A minibinder against the anti-sigma F factor of Clostridium botulinum, followed mutant by mutant

The target is the anti-sigma F factor from Clostridium botulinum.
Target sequence: MYENKMNLEFVSKSQNEAFARVAVAAFIAQLDPTIDEISDVKTAVSEAVTNSIIHGYENKEDGIIKIEVEICDGEVTIEITDNGKGIEDIPKVMEPLYTSRPDLERSGMGFTVMETFMDGLLVESEKEKGTRVRMKKKFNILS
Starting binder sequence: MSLREIIAIILEIIILELSNEMLEIDEDDENKKNKGYKIIKFNMTKEEKKIMKILLKLYFYLT

Predicted structure:
Amino acid sequence: MYENKMNLEFVSKSQNEAFARVAVAAFIAQLDPTIDEISDVKTAVSEAVTNSIIHGYENKEDGIIKIEVEICDGEVTIEITDNGKGIEDIPKVMEPLYTSRPDLERSGMGFTVMETFMDGLLVESEKEKGTRVRMKKKFNILS
Amino acid sequence: MSLREIIAIILEIIILELSNEMLEIDEDDENKKNKGYKIIKFNMTKEEKKIMKILLKLYFYLT
């Protein structure tokens, strides 16, 4: 049984989104993933971190974003946690052509992107307490 | 409004409508104090993800 784990923590500066996706990709490289598998993970991580920076912390640069990555027998679990404002009304921002702000519309698209590019997505959120995003992807180690 | 922009809007509508059919939002009703707590899940199959990935890549190309 192969297991590994890493934790990453940084402030909510937009520059750190690129660092975060590269760091996660570097960590999962030990599974010898395909280029497409790496690209999918980077896309999903980028969306999750961007959601925390823009929607969670409203572009304030002093919020804390935590990423935990666990590997277990070829399955990667990525958790991204913020202590921002949380998600208030997902059904409203998921409606086509609804607009209160462009960044709010992208909140609904972000979760769609994460689910589409990963094997699973679970989001836990509480108003004024923050959001935790858990994504999973199983890698084909023998192929 | 350009044709590119019109196509992007239509594509966004299709993506969000499909996503909404697959979305599960659950509020913990353990007590009424937790009205702001939400759990979000999706029920996309592998085939639905393949289709959605194509739509999202096209949307990213147009925007």
Nothing here was measured in a laboratory: the structures and the binding outcomes alike are computational predictions.

The first mutant takes the starting design as its reference and carries two swaps, Y37K in a loop and F42N in the second strand. It is predicted to bind worse, so the starting design remains the reference. In the reference, the binder's F42 lies against F111, E115 and L121 of the target. N42 keeps only E115, to which it adds a hydrogen bond. K37 trades a contact with the target's E126 for a salt bridge with E124. A likely reason for the loss is that a small polar side chain suits the greasy F111 and L121 poorly, though the two swaps were not separated.

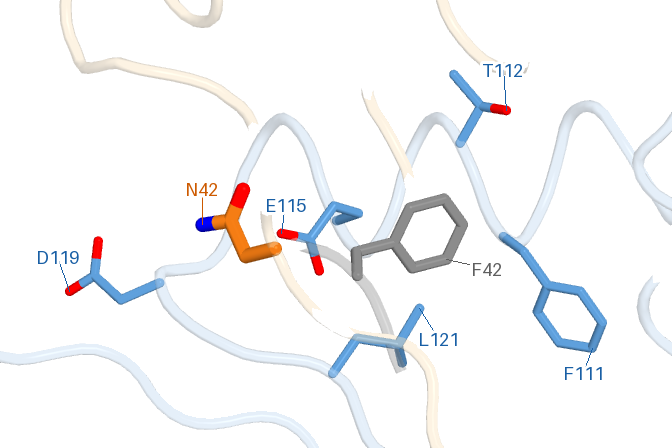
Close-up of F42N, with the old side chain gray, the new one orange and target residues F111, T112, E115, D119 and L121 blue. Only one of the repeated predictions is pictured each time, with dashes for its possible hydrogen bonds; the text goes by what most predictions agree on, which may be fewer bonds.

Next come E12D in the first helix and K38A in the second strand. The modelled interaction gets far weaker, and the reference does not change. In the reference, E12 sits near the target's E105, a like charge, while K38 rests on I90 and pairs backbone to backbone with S125. For the mutant, the prediction settles on no reliable placement of the binder, so its contacts cannot be read. Alanine lacks lysine's long chain and charge, which may contribute, but the share of each swap is unknown.

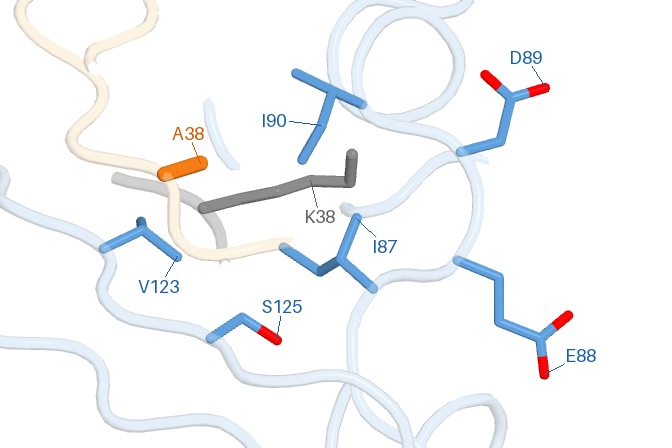
Close-up of K38A, with target residues I87, E88, D89, I90, V123 and S125.

The third mutant combines E12K with F42L. It is expected to be a far weaker binder, and the starting design still stands as the reference. K12 no longer places a negative charge near the target's E105 and now touches M94. L42 keeps F111 and E115 but gives up L121. Elsewhere, the binder's S19 loses its hydrogen bond and its contact with T112. Relieving the like charge evidently does not rescue this mutant, and the contacts do not show which swap does the harm.

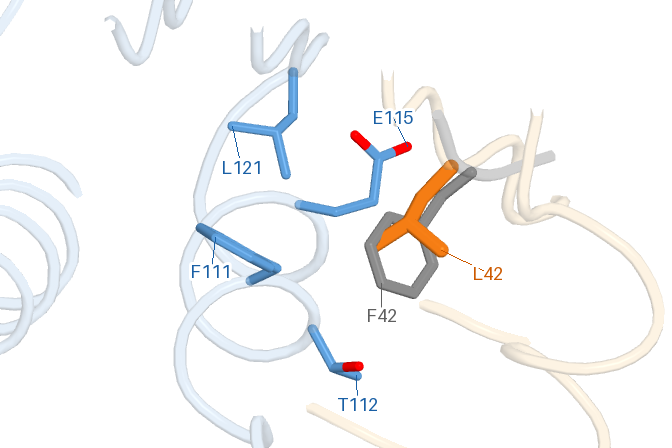
Close-up of F42L, with target residues F111, T112, E115 and L121.

Y37R and I40F are the swaps in the fourth mutant, which is predicted to bind better and becomes the new reference. In the second strand, I40 touches the target's I90, F111 and V123; F40 keeps all three, adds I87, and preserves the backbone pairing with V123. R37 only skims E124, S125 and E126, where Y37 had leaned on E126. The binder's E12 also gains a hydrogen bond to the backbone of L97. The broad aromatic ring of F40 probably covers this hydrophobic patch more fully, but R37 arrived with it and may share the credit.

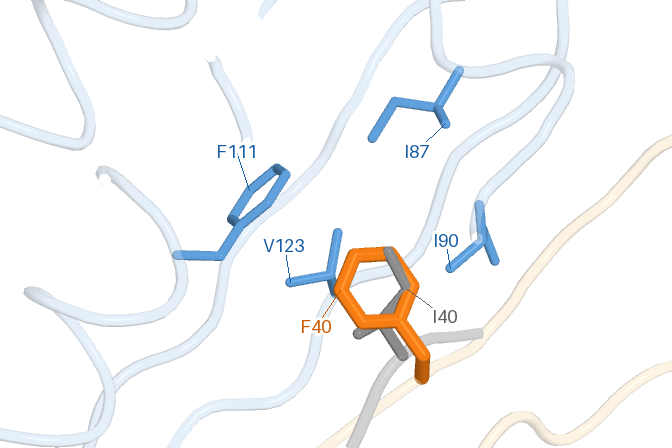
Close-up of I40F, with target residues I87, I90, F111 and V123.

With R37 and F40 in place, the fifth mutant tries L23I in the first strand and K49R in the second helix. The modelled interaction is about the same, and the reference is kept. K49 forms a salt bridge with the target's E115 and hydrogen bonds to the backbone of E115, M118 and D119. R49 retains the salt bridge and the bonds to E115 and M118, and touches D119 instead of bonding to it. I23 reaches T112, while E12 loses its bond to L97. Arginine carries the same positive charge as lysine, which may be why so little changes.

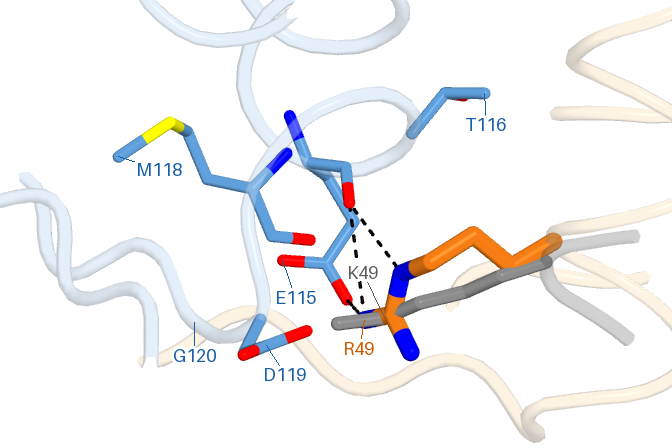
Close-up of K49R, with target residues E115, T116, M118, D119 and G120.

E12P and K38I follow. This mutant scores below the reference in the predictions, so the reference holds. E12 in the reference bonds to the backbone of the target's L97 and forms a salt bridge with R106. P12 does neither, and merely brushes E105 and M109. I38, by contrast, keeps the backbone pairing with S125 and the contact with I90, and adds I87 and D89. Proline has no charge to offer R106, so the loss at position 12 is the likelier cause, although K38I cannot be cleared.

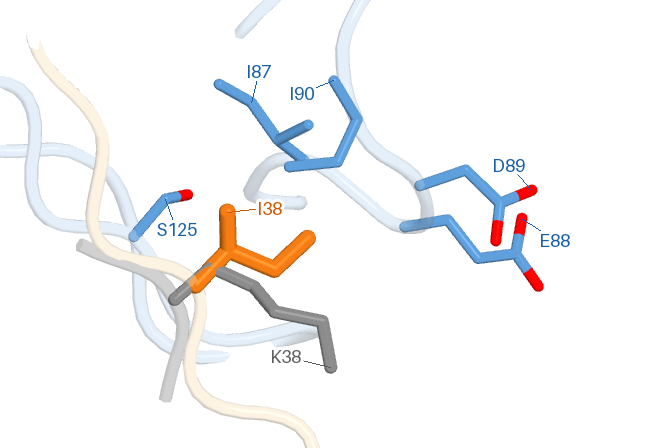
Close-up of K38I, with target residues I87, E88, D89, I90 and S125.

The seventh mutant carries E17V and N20K, both in the first helix. It is predicted to bind about as well as the reference, which stays in place. N20 hardly meets the target's M94, whereas K20 lies against it and forms a salt bridge with E95. V17 makes a firmer contact with P96 than E17 did. Against these gains, E12 loses its hydrogen bond to the backbone of L97. Gains and losses may simply offset each other.

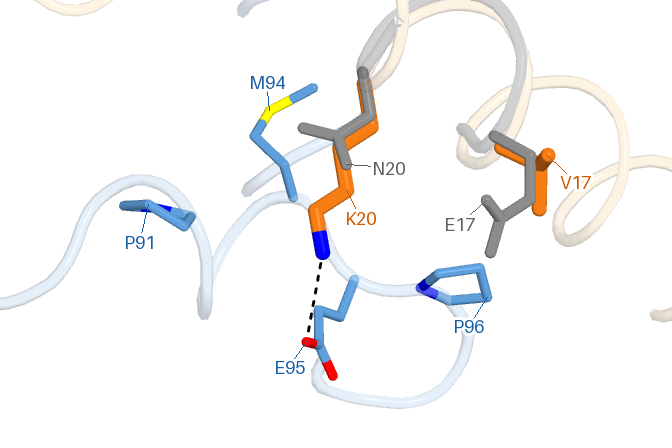
Close-up of N20K and E17V, with target residues P91, M94, E95 and P96.

N20K returns in the next mutant, now joined by F42L. This one is expected to be a stronger binder, and it becomes the reference with K20 and L42 added to R37 and F40. K20 again touches the target's M94 and forms the salt bridge with E95. L42 keeps M94, F111 and E115 and drops only L121. The binder's K38 also gains a contact with E88. The opposite charges of K20 and E95 offer a plausible reason, but N20K brought no clear gain beside E17V, so the pair has to be credited together.

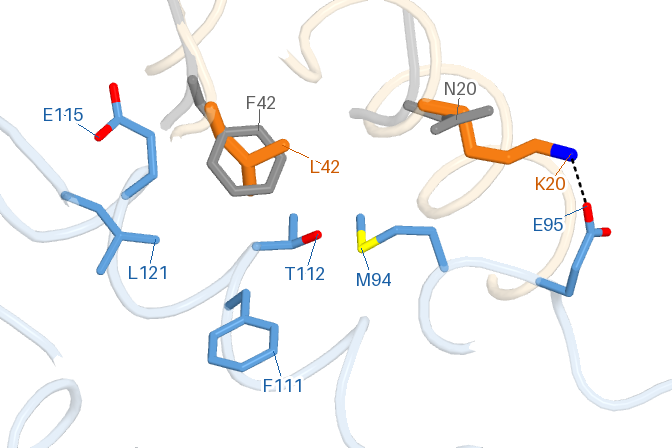
Close-up of F42L and N20K, with target residues M94, E95, F111, T112, E115 and L121.

The ninth mutant pairs I25M, in the first strand, with K41D, in the second. The modelled interaction gets far weaker, and the reference is unchanged. On paper the direct contacts survive: M25 still rests on the target's I90 and P91, and D41 still touches L122. The visible losses lie elsewhere, among them the hydrogen bond from E12 to L97 and the contact between F40 and I87. Aspartate is shorter than lysine and has little greasy surface to set against L122, which may matter, but the contacts do not account for so large a drop.

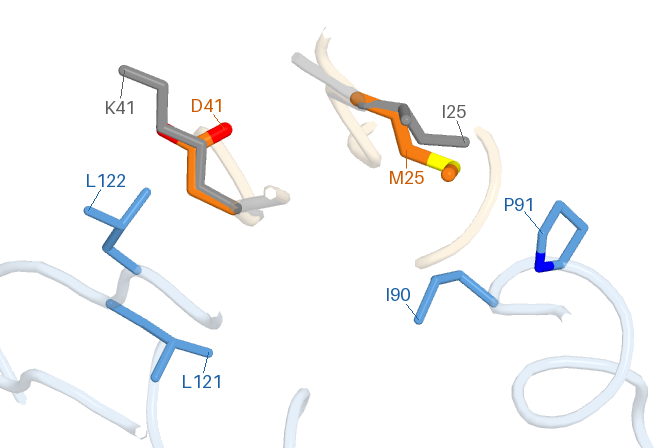
Close-up of I25M and K41D, with target residues I90, P91, L121 and L122.

Two neighboring positions in the second helix change in the tenth mutant: M52S and L56W. It is predicted to bind far worse, leaving the reference as it was. M52 lies against the target's T112 and T116; S52 keeps T116, with a new hydrogen bond, but loses T112. W56 holds V113 and T116 and adds F117. In the first helix, E12 loses its bond to L97 and I15 its contact with M109. A bulky tryptophan may be hard to fit here without shifting the binder, an inference the losses elsewhere would suit.

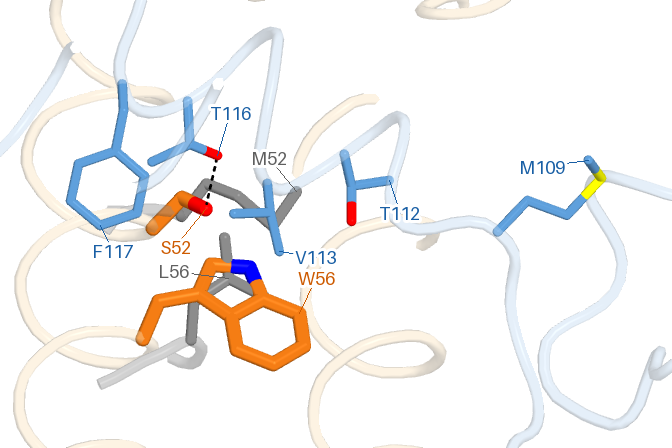
Close-up of L56W and M52S, with target residues M109, T112, V113, T116 and F117.

R37V and F40I make up the next mutant, which scores below the reference in the predictions and is not carried forward. I40 keeps the target's I90 and V123 and the backbone pairing, but loses I87 and F111. V37 touches E126, where R37 had skimmed E124, S125 and E126. The smaller, non-aromatic side chain at position 40 probably covers less of the hydrophobic patch. Valine also removes a positive charge beside acidic residues, so the blame cannot be assigned to one swap.

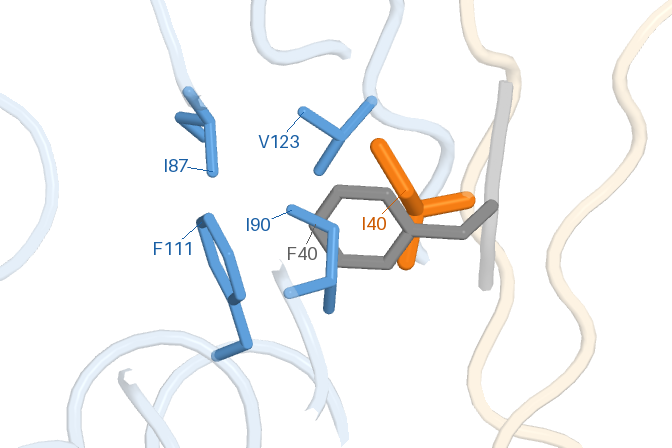
Close-up of F40I, with target residues I87, I90, F111 and V123.

In the twelfth mutant, L16I in the first helix is combined with L42F in the second strand. It is expected to be a weaker binder, and the reference remains. I16 keeps the target's P96 and M109 but loses G108. F42 holds everything L42 touches and regains L121. More contact at position 42 therefore does not bring a better prediction. The reshaped side chain at position 16 may fit less well, but the contacts do not settle which swap matters.

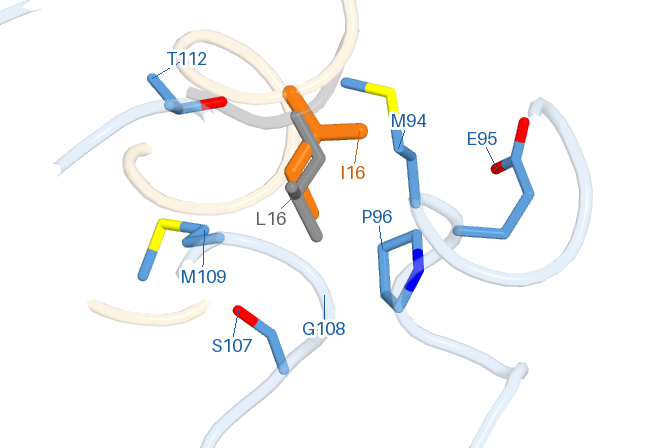
Close-up of L16I, with target residues M94, E95, P96, S107, G108, M109 and T112.

F40I and L42F come together in the thirteenth mutant, returning both strand positions to their starting residues while K20 and R37 stay. The modelled interaction gets weaker, so F40 and L42 are retained in the reference. I40 again loses the target's I87 and F111. F42 gains L121 but gives up M94. The loss of aromatic surface at position 40 is a reasonable explanation, yet with both positions altered, neither can be singled out.

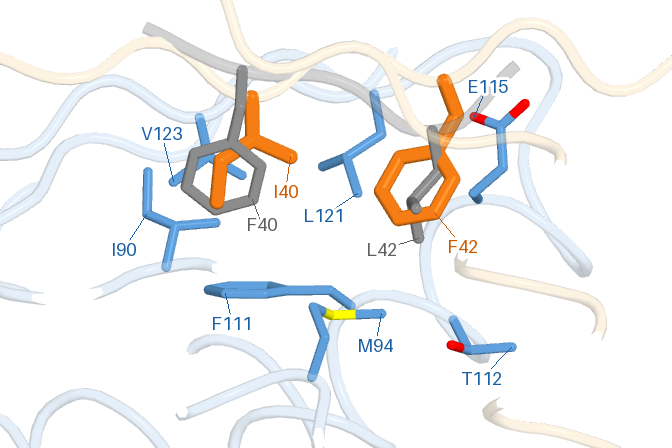
Close-up of F40I and L42F, with target residues I90, M94, F111, T112, E115, L121 and V123.

The next mutant holds I25V and L56K. It is predicted to bind far worse, and the reference does not move. V25, a slightly smaller side chain, keeps the target's I90 but loses P91. L56 lies against V113 and T116; K56 keeps V113, loses T116 and touches M109. Setting a charged lysine against the greasy V113 and M109 is probably costly, though I25V may add to the drop.

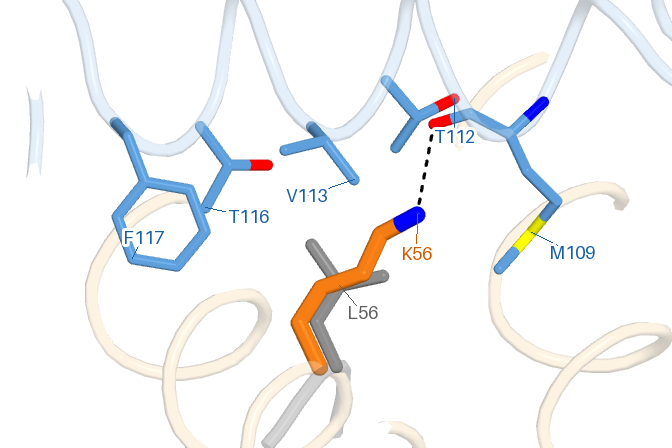
Close-up of L56K, with target residues M109, T112, V113, T116 and F117.

E12L and Y59R sit in the first and second helices. Their mutant scores below the reference in the predictions, and the reference is kept. L12 exchanges the hydrogen bond to the backbone of the target's L97 for a contact with M109. R59 touches M109 just as Y59 does. Leucine cannot form the side-chain hydrogen bond that glutamate makes, which probably counts against it, while the effect of Y59R remains unclear.

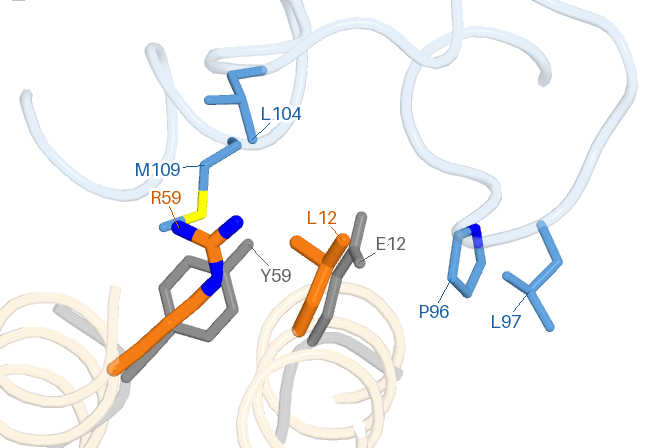
Close-up of E12L and Y59R, with target residues P96, L97, L104 and M109.

The sixteenth mutant brings S19T in the first helix and F40M in the second strand. It is expected to be a weaker binder, so the reference stands. T19 keeps the hydrogen bond to the target's T112 and gains contacts with T112 and M94. M40 retains I90, F111, V123 and the backbone pairing, but loses I87. Methionine is greasy but has no aromatic ring, and may cover the patch less well than phenylalanine. S19T could also contribute.

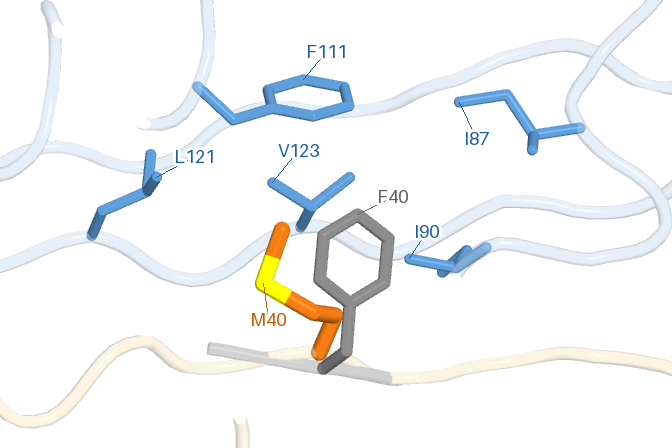
Close-up of F40M, with target residues I87, I90, F111, L121 and V123.

The last mutant joins E12M to M52Y. The modelled interaction gets weaker, and the reference is not replaced. M12 loses the hydrogen bond to the backbone of the target's L97 and touches M109 instead. Y52 lies against T112 and T116, as M52 does. The missing polar contact at position 12 is the clearer suspect, but the swaps were made together.

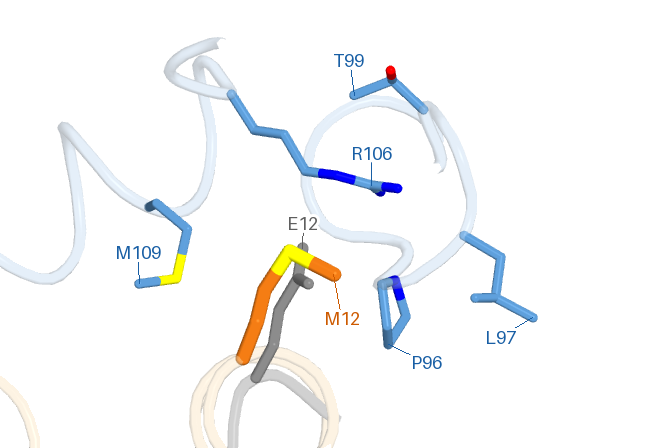
Close-up of E12M, with target residues P96, L97, T99, R106 and M109.

The best design overall is therefore the reference that emerged from the eighth mutant, carrying N20K, Y37R, I40F and F42L. It is predicted to bind far better than the starting design.
Final binder sequence: MSLREIIAIILEIIILELSKEMLEIDEDDENKKNKGRKIFKLNMTKEEKKIMKILLKLYFYLT

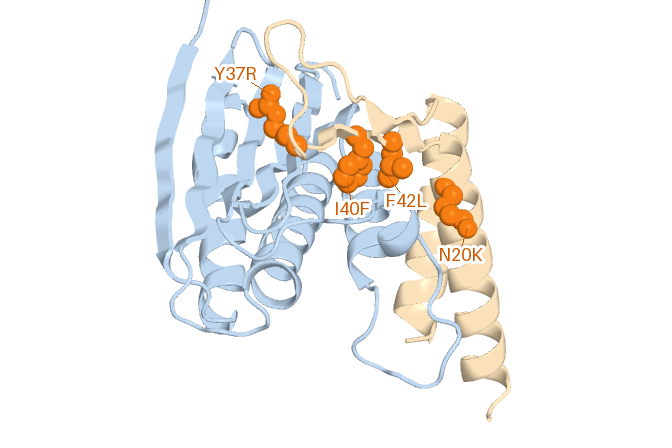
The whole final complex, with the target pale blue, the binder pale orange and the side chains that differ from the start shown as orange spheres.

What the predictions favor is a greasy core framed by well-placed charges. In the second strand, position 40 faces the target's I87, I90, F111 and V123 and favors phenylalanine; isoleucine and methionine there always came with weaker predictions. Position 42 meets M94, F111 and E115. Leucine is favored beside F40 and K20, whereas asparagine came with a loss, and so did a return to phenylalanine. In the second helix, position 56 faces V113 and T116 and appears to need a medium-sized greasy residue, since the mutants with tryptophan or lysine both fell far. Methionine at position 52 is the safer choice against T112 and T116.

Among the charges, glutamate at position 12 is worth keeping for its hydrogen bond to the backbone of L97: aspartate, lysine, proline, leucine and methionine all came with losses. A positive residue at position 49 answers E115, and lysine and arginine look interchangeable. Lysine at position 20 can pair with E95, though its benefit showed only alongside F42L. Arginine at position 37, near E124 and E126, belongs to the best design, but its own share is untested.

The things to avoid are small or polar residues facing the hydrophobic patch, a charge at position 56, and the loss of E12. Aspartate at position 41 and changes to I25 also look risky. Nearly all of these lessons come from paired swaps, so each is best treated as a lead to test one change at a time.